Target, a resolvase/invertase-type recombinase catalytic domain-containing protein from Romboutsia: MSHPIDNYINYKNENVAIYTKKEFENQNIYEHMVGKVSWMHIELEDFGVNIIEFIDSHEEGSYKEINRLIKSVNQGEIQAVLVWDFNEIPLELRISLVEECSKRNVYIDGFLTSLEIKDNN

Starting nanobody: QVQLVESGGGSVQAGGSLRLSCVASGDISNFVLLGWFRQAPGKEREGVAALIISLGETYYADSVKGRFTVSLDNAKNTVYLQMNSLKPEDTALYYCAAISRDNRNRLDRMKYQYWGQGTQVTVSA

In silico complex, binder last:
Amino acid sequence: MSHPIDNYINYKNENVAIYTKKEFENQNIYEHMVGKVSWMHIELEDFGVNIIEFIDSHEEGSYKEINRLIKSVNQGEIQAVLVWDFNEIPLELRISLVEECSKRNVYIDGFLTSLEIKDNN
Amino acid sequence: QVQLVESGGGSVQAGGSLRLSCVASGDISNFVLLGWFRQAPGKEREGVAALIISLGETYYADSVKGRFTVSLDNAKNTVYLQMNSLKPEDTALYYCAAISRDNRNRLDRMKYQYWGQGTQVTVSA
Repeated sequence: MSHPIDNYINYKNENVAIYTKKEFENQNIYEHMVGKVSWMHIELEDFGVNIIEFIDSHEEGSYKEINRLIKSVNQGEIQAVLVWDFNEIPLELRISLVEECSKRNVYIDGFLTSLEIKDNN
Repeated sequence: QVQLVESGGGSVQAGGSLRLSCVASGDISNFVLLGWFRQAPGKEREGVAALIISLGETYYADSVKGRFTVSLDNAKNTVYLQMNSLKPEDTALYYCAAISRDNRNRLDRMKYQYWGQGTQVTVSA
């Protein structure tokens, strides 16, 4: 497998989903001051992909967008998925998303998880 | 070899204005993110403002929103921080910093790699 950024090199003009939950205060989390959605756009910007945003509110019990994402993957509308952090997704829905991506041969990656996985190798 | 050089610091009375400049020694379009930071004596360094080159998006610390504006002049390879309505609390050493588009190290993707030497801003009451 090439460098993780290179994972999207073959997705020009393809639909790539990004997923996260809204943040309360971006500046308080990171020195760089930049929001999660913006970082995911930066990650994908060089590949000419069509970014489709799925962003849930931080309100309890609001999982409308992750369910919409799972449905879109099931319907063949999404070719790759980038989530900010898999831990933002309740376990049952996380399993459903990963399983649906596997069935549909949809690449799935985590922005934070990918950083951590590479460090441990 | 990227180098960042700040200038424009100085002393000013409260309510005054200063414009800081940060000149980059490479094509500034090679950066993903440009930021301004400050550090007062005995305090931790804090973020002041950030500019995402490709998106044109800007971010500001709550303490400076509405008073400070970051901008870019590609032709001069220069990022500016316009500081208006200055307060004594803005007294600090101000740094510019950058994240390169070429930095594909996973550990460092969200960390600034290049830092200037700093320029002093002093705001008297």

The site on the target included a loop spanning Glu31 to Gly35, a helical stretch with Ser38, Trp39, Ile42, Glu43 and Glu45, the adjoining Asp46, and a segment from Asp109 to Ser114. Residues were numbered sequentially along each chain, not by an antibody scheme. All structures and binding changes described here came from computational prediction, and none was measured in the lab.

## Trial 1: I52V

Predicted affinity rose with I52V, which became the running best. In CDR2, Ile52 had rested against the target's Val34 and Ile42, and valine, one carbon smaller, kept both partners. The unchanged contacts did not explain the gain.

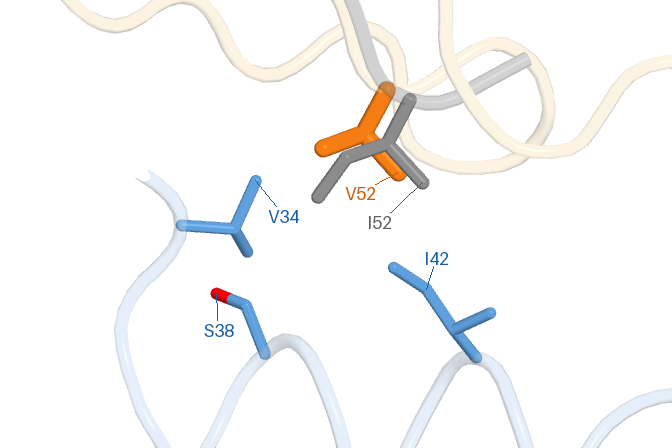
I52V near target Val34, Ser38 and Ile42, with the old side chain gray, the new one orange and target residues blue. The close-ups each come from a single predicted structure, whose polar contacts are dashed; the text goes by what most predictions agree on, which may be fewer bonds.

## Trial 2: V32A, L55V, Y112W

Together, V32A, L55V and Y112W were expected to hurt badly. Alanine in CDR1 lost the target's Ile42, and Val55 in CDR2 gave up Ser38 for a glancing touch on Glu45. In CDR3, Trp112 left the target's His32 for Met33 and a hydrogen bond to the Glu31 backbone. Other contacts shifted too, with Val52 losing the target's Val34, so no single replacement could be blamed.

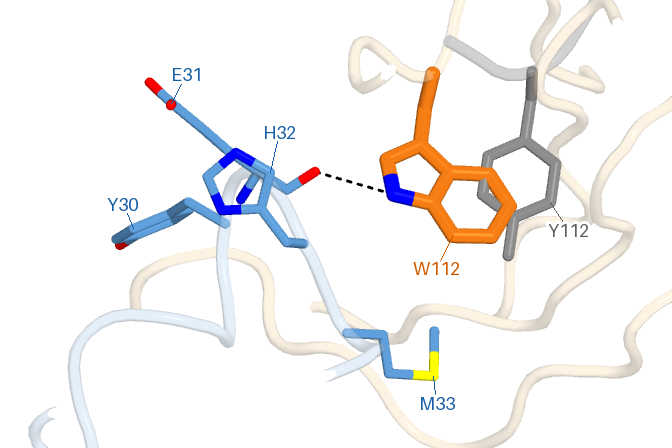
Y112W beside target Glu31, His32 and Met33.

## Trial 3: L33N, Y59F, R109L

The combination of L33N, Y59F and R109L was computed to be strongly unfavorable, and the nanobody could not be placed reliably. It made a hydrophobic CDR1 contact polar, removed the CDR2 hydroxyl available to the target's Ser38, and took away the CDR3 charge paired with Glu43. Any of these might have mattered.

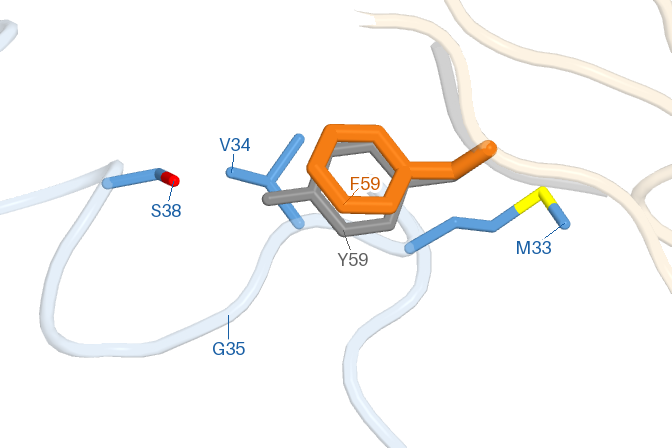
Y59F overlaid on the earlier pose, near target Met33, Val34 and Ser38.

## Trial 4: Q113D

With Q113D, predicted affinity fell. Neither glutamine nor aspartate at this CDR3 position made lasting contact with the target, so the contacts offered no explanation.

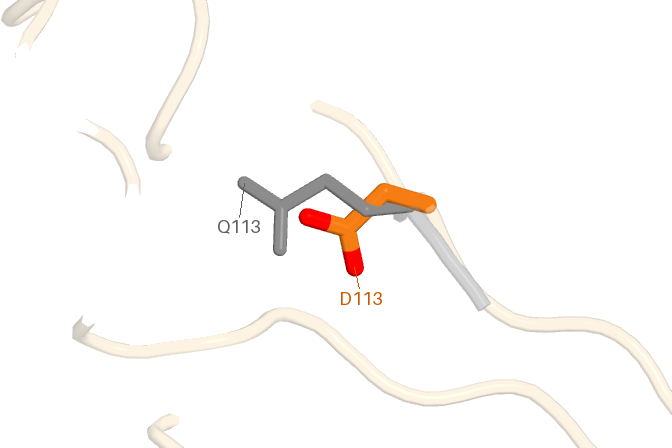
Q113D, with no target residue close enough to draw.

## Trial 5: L33N

On its own, L33N was expected to hurt severely, leaving no dependable binding pose. Leu33 had nestled against the target's His32, Val34 and Trp39. Asparagine is similar in size, but its amide needs hydrogen-bond partners that this largely nonpolar patch probably could not supply. This replacement could have accounted for trial 3 by itself.

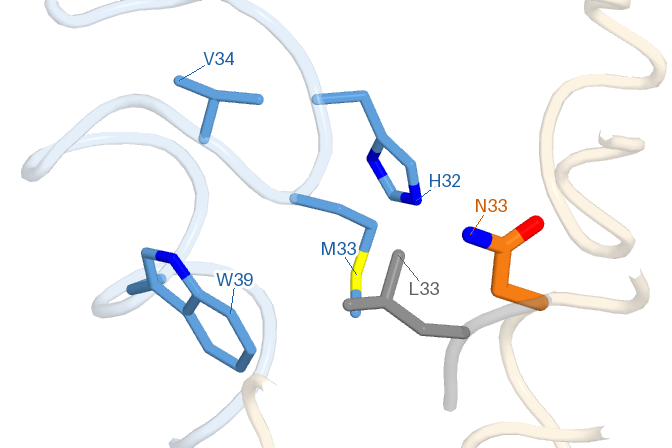
L33N among target His32, Val34 and Trp39.

## Trial 6: Y59F

Y59F left predicted affinity essentially unchanged, and the running best kept its tyrosine. Phenylalanine lost the hydrogen bond to the target's Ser38 but lay against Met33, Val34, Gly35 and Ser38. The ring therefore seemed to matter more than the hydroxyl.

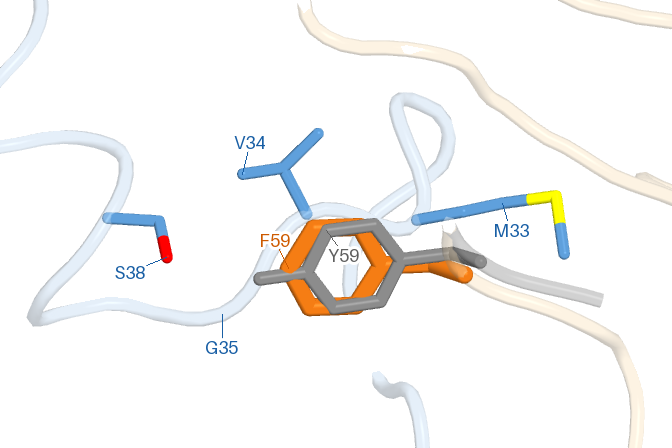
Y59F against target Met33, Val34, Gly35 and Ser38.

## Trial 7: R101G

Predicted affinity dropped sharply with R101G, and the modelled arrangement became uncertain. Arg101 in CDR3 had formed salt bridges with the target's Glu45 and Asp46. Losing that charge pairing was the likely cause, although glycine may also have loosened the loop.

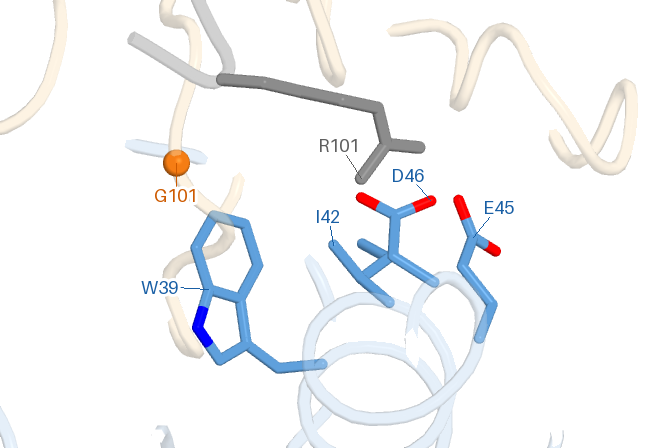
R101G overlaid on the earlier pose, near target Ile42, Glu45 and Asp46.

## Trial 8: L33R, A50Q, L55N

L33R, A50Q and L55N were jointly computed to be very unfavorable, with no trustworthy pose. All put polar groups in place of nonpolar ones: Leu33 by the target's Val34 and Trp39, Ala50 at the edge of His32 and Met33, and Leu55 on Ser38. A charge at binder position 33 was a plausible culprit given trial 5, but was not tested alone.

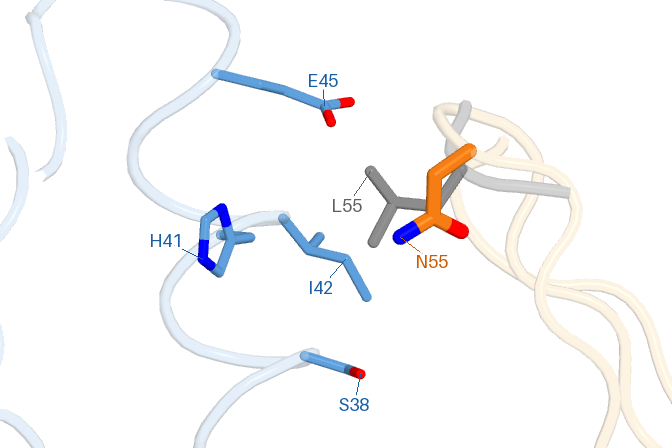
L55N overlaid on the earlier pose, near target Ser38, His41 and Glu45.

## Trial 9: S54R, R101L, R109H

The set S54R, R101L and R109H was expected to hurt greatly, and no convincing complex emerged. Ser54 in CDR2 had hydrogen-bonded to the target's Glu45, while the outgoing arginines had paired with Glu43, Glu45 and Asp46. Leucine has no charge and histidine is usually neutral, so lost salt bridges may have outweighed anything Arg54 offered.

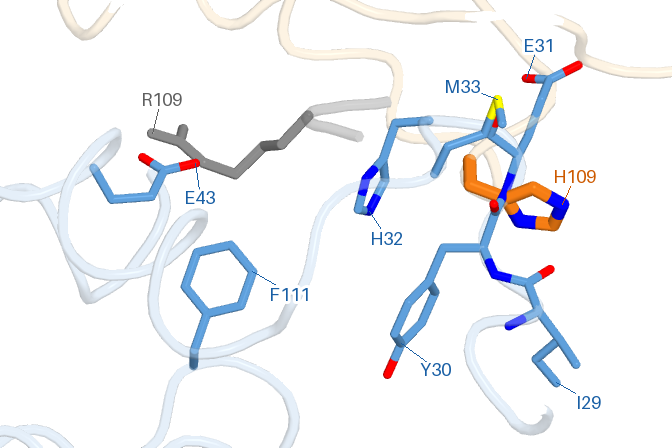
R109H overlaid on the earlier pose, near target Glu43 and Phe111.

## Trial 10: L33V, L107E, Q113D

L33V, L107E and Q113D were computed to be favorable, and all entered the running best. Val33 stayed on the target's Val34 and Trp39 but released His32. The CDR3 residues at 107 and 113 made no persistent target contact before or after. Elsewhere, Arg101 and Arg109 gained hydrogen bonds to the target backbone at Ile42 and Phe111, respectively, suggesting a closer fit. Q113D had been unfavorable alone, so it may simply have been carried along.

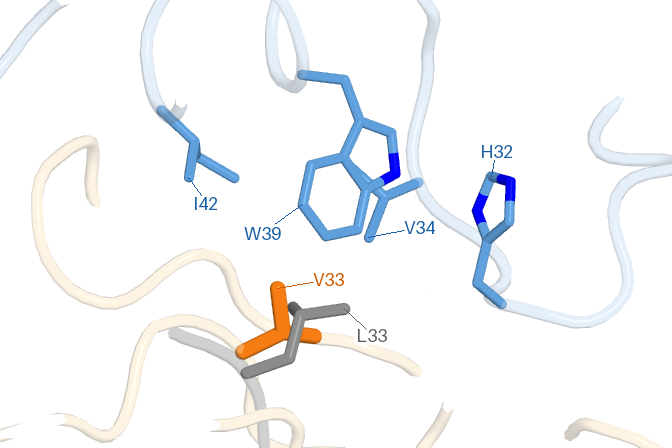
L33V near target His32, Val34 and Trp39.

## Trial 11: V33L, V52I, I53V

Predicted affinity fell steeply with V33L, V52I and I53V. Leu33 regained the target's His32 but lost Trp39, Ile52 kept Val34 and Ile42, and position 53 stayed out of contact. Leu55 also came away from the target's Ser38 and His41, and Tyr59 lost its hydrogen bond to the Gly35 backbone. The larger side chains may have displaced CDR2, though their effects were not separated.

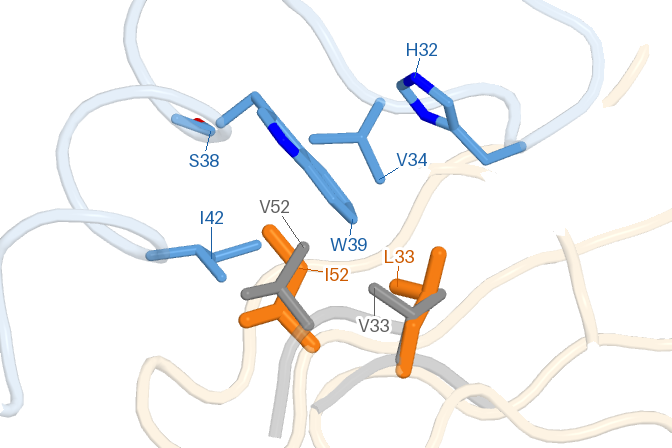
V33L and V52I near target Val34, Trp39 and Ile42.

## Trial 12: Y59L, R106H, R109W

Combining Y59L, R106H and R109W was expected to hurt considerably. Leu59 held only the target's Val34, losing tyrosine's wider coverage and hydrogen bonds. In CDR3, His106 traded a salt bridge with the target's Asp109 and a backbone bond to Gly110 for contact with Pro4 and Leu115. Trp109 touched the target's His3, Glu43 and Phe111, but without arginine's salt bridge or hydrogen bond. The new packing apparently could not make up for these losses.

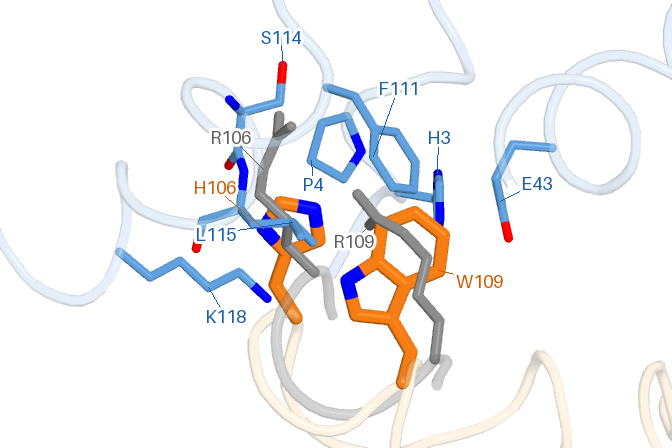
R106H and R109W near target Pro4, Glu43, Phe111 and Leu115.

## Trial 13: Y59V, R101G, R106Y

Y59V, R101G and R106Y proved highly unfavorable in the computation, and the pose was left unresolved. They removed the ring lying on the target's Met33 to Gly35 loop and the charges facing Glu45, Asp46 and Asp109. Because R101G had been so damaging alone, the trial said little about its companions.

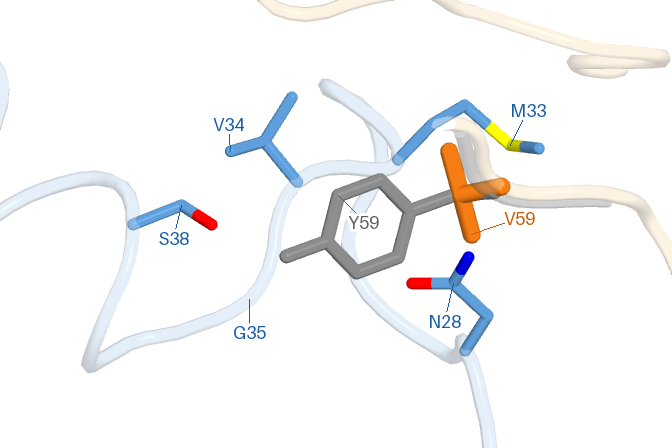
Y59V overlaid on the earlier pose, near target Met33, Val34 and Ser38.

## Trial 14: Y112R

Y112R brought a large fall in predicted affinity and no reliable placement. Tyr112 had leaned on the target's His32 and hydrogen-bonded to its backbone. A flexible, charged arginine presumably could not reproduce that fit, even with the target's Glu31 nearby.

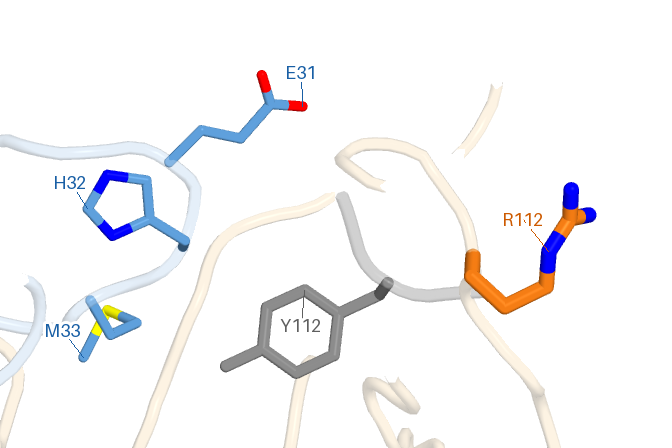
Y112R overlaid on the earlier pose, near target Glu31, His32 and Met33.

## Trial 15: I99V, R104T, R109N

I99V, R104T and R109N were expected to hurt. Within CDR3, Val99 preserved the contact with the target's Trp39, and Thr104 lost only a faint touch on His3. Asn109 reached the target's Met1 and Phe111 but lacked the Glu43 salt bridge and the Phe111 backbone bond, the likeliest source of the decline.

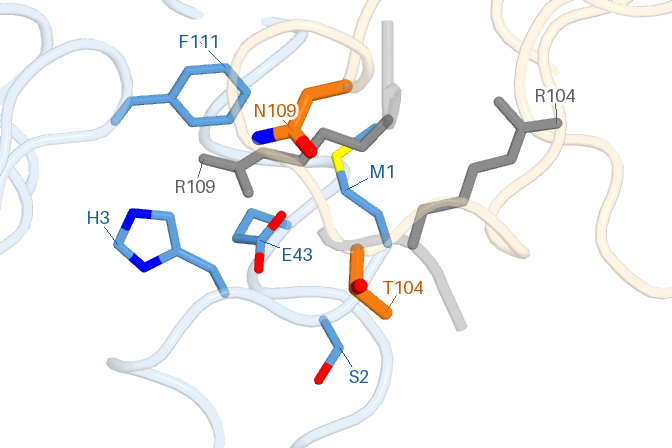
R109N and R104T near target Met1, His3, Glu43 and Phe111.

## Trial 16: I99F, R109N, Y112L

With I99F, R109N and Y112L, predicted affinity plunged and the pose became doubtful. R109N had appeared in the milder decline of trial 15, so suspicion also fell on the others. Phe99 may have crowded the target's Trp39, and Leu112 lacked the ring and hydroxyl that tyrosine had offered His32.

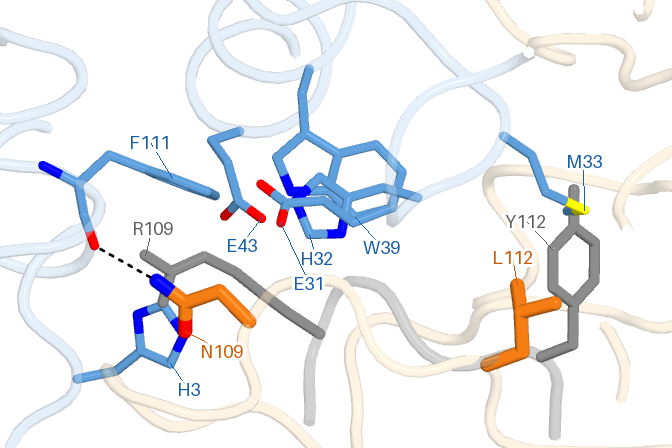
R109N and Y112L overlaid on the earlier pose, near target His32, Glu43 and Phe111.

## Trial 17: S54R, E57T, R104Y

S54R, E57T and R104Y were expected to help and were carried into the running best. Where serine had offered a hydrogen bond to the target's Glu45, Arg54 bonded to that residue's backbone and formed salt bridges with Glu45 and Asp46. Thr57 in CDR2 only grazed the target's Ser38, giving up glutamate's hydrogen bond, and Tyr104 made no lasting contact. Arg54 was the most plausible contributor, though never isolated. Unlike in trial 9, it worked alongside Arg101 and Arg109.

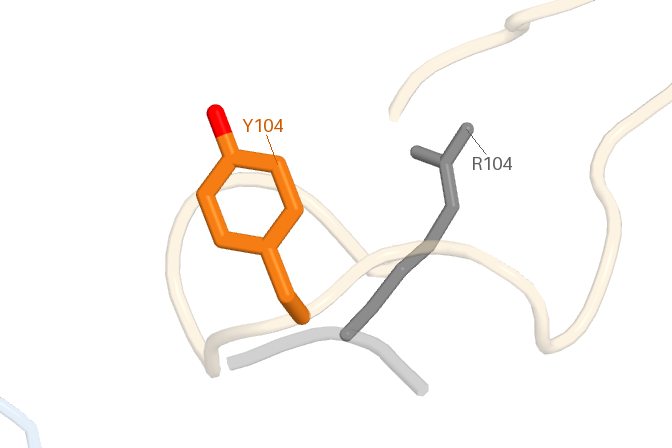
R104Y, with no target residue close enough to draw.

## Trial 18: R101M, R106Y, Y112D

R101M, R106Y and Y112D were computed to be deeply unfavorable, yielding no credible pose. Methionine and tyrosine could not replace the salt bridges to the target's Glu45, Asp46 and Asp109, and aspartate removed the ring beside His32. The individual costs remained unknown.

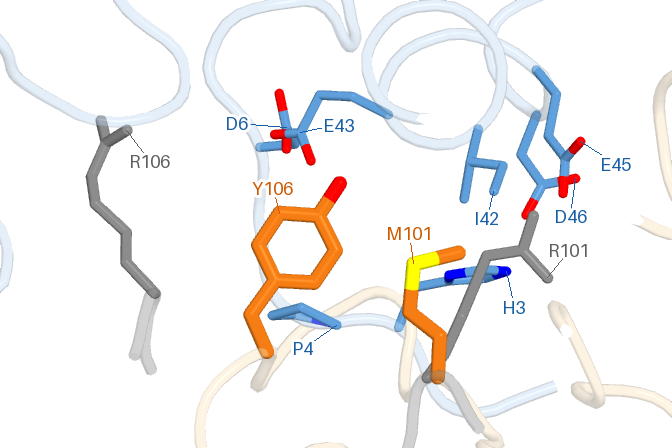
R106Y and R101M overlaid on the earlier pose, near target His3, Glu45 and Asp46.

## What the predictions favored

The overall best design came from trial 17: QVQLVESGGGSVQAGGSLRLSCVASGDISNFVVLGWFRQAPGKEREGVAALVIRLGTTYYADSVKGRFTVSLDNAKNTVYLQMNSLKPEDTALYYCAAISRDNYNREDRMKYDYWGQGTQVTVSA

It carried L33V, I52V, S54R, E57T, R104Y, L107E and Q113D. Its predicted affinity was far above that of the start, and its interface was modelled with confidence.

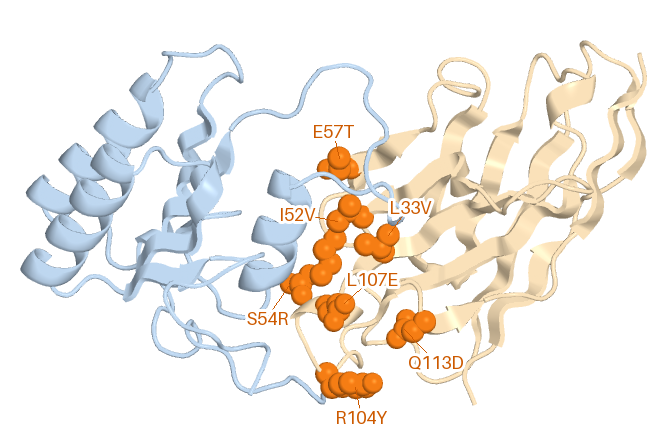
The final complex, with the target pale blue, the binder pale orange and side chains differing from the start as orange spheres.

The predictions favored compact hydrophobic side chains against the target's Val34, Trp39 and Ile42, supplied by binder Val32, Val33, Val52 and Ile99. They also favored aromatic residues along the neighboring target loop: tyrosine or phenylalanine at binder position 59, and tyrosine at 112 against His32.

Around this core, the target's acidic residues were best met by arginines. Binder Arg101 and Arg54 faced Glu45 and Asp46, Arg109 paired with Glu43, and Arg106 paired with Asp109. Only Arg101 was tested alone, so the case for the others rested on combined replacements.

The predictions argued against polar residues at binder position 33, against removing the arginines at 101, 106 or 109, and against exchanging Tyr112. More tentatively, they discouraged enlarging the valines at 33 and 52.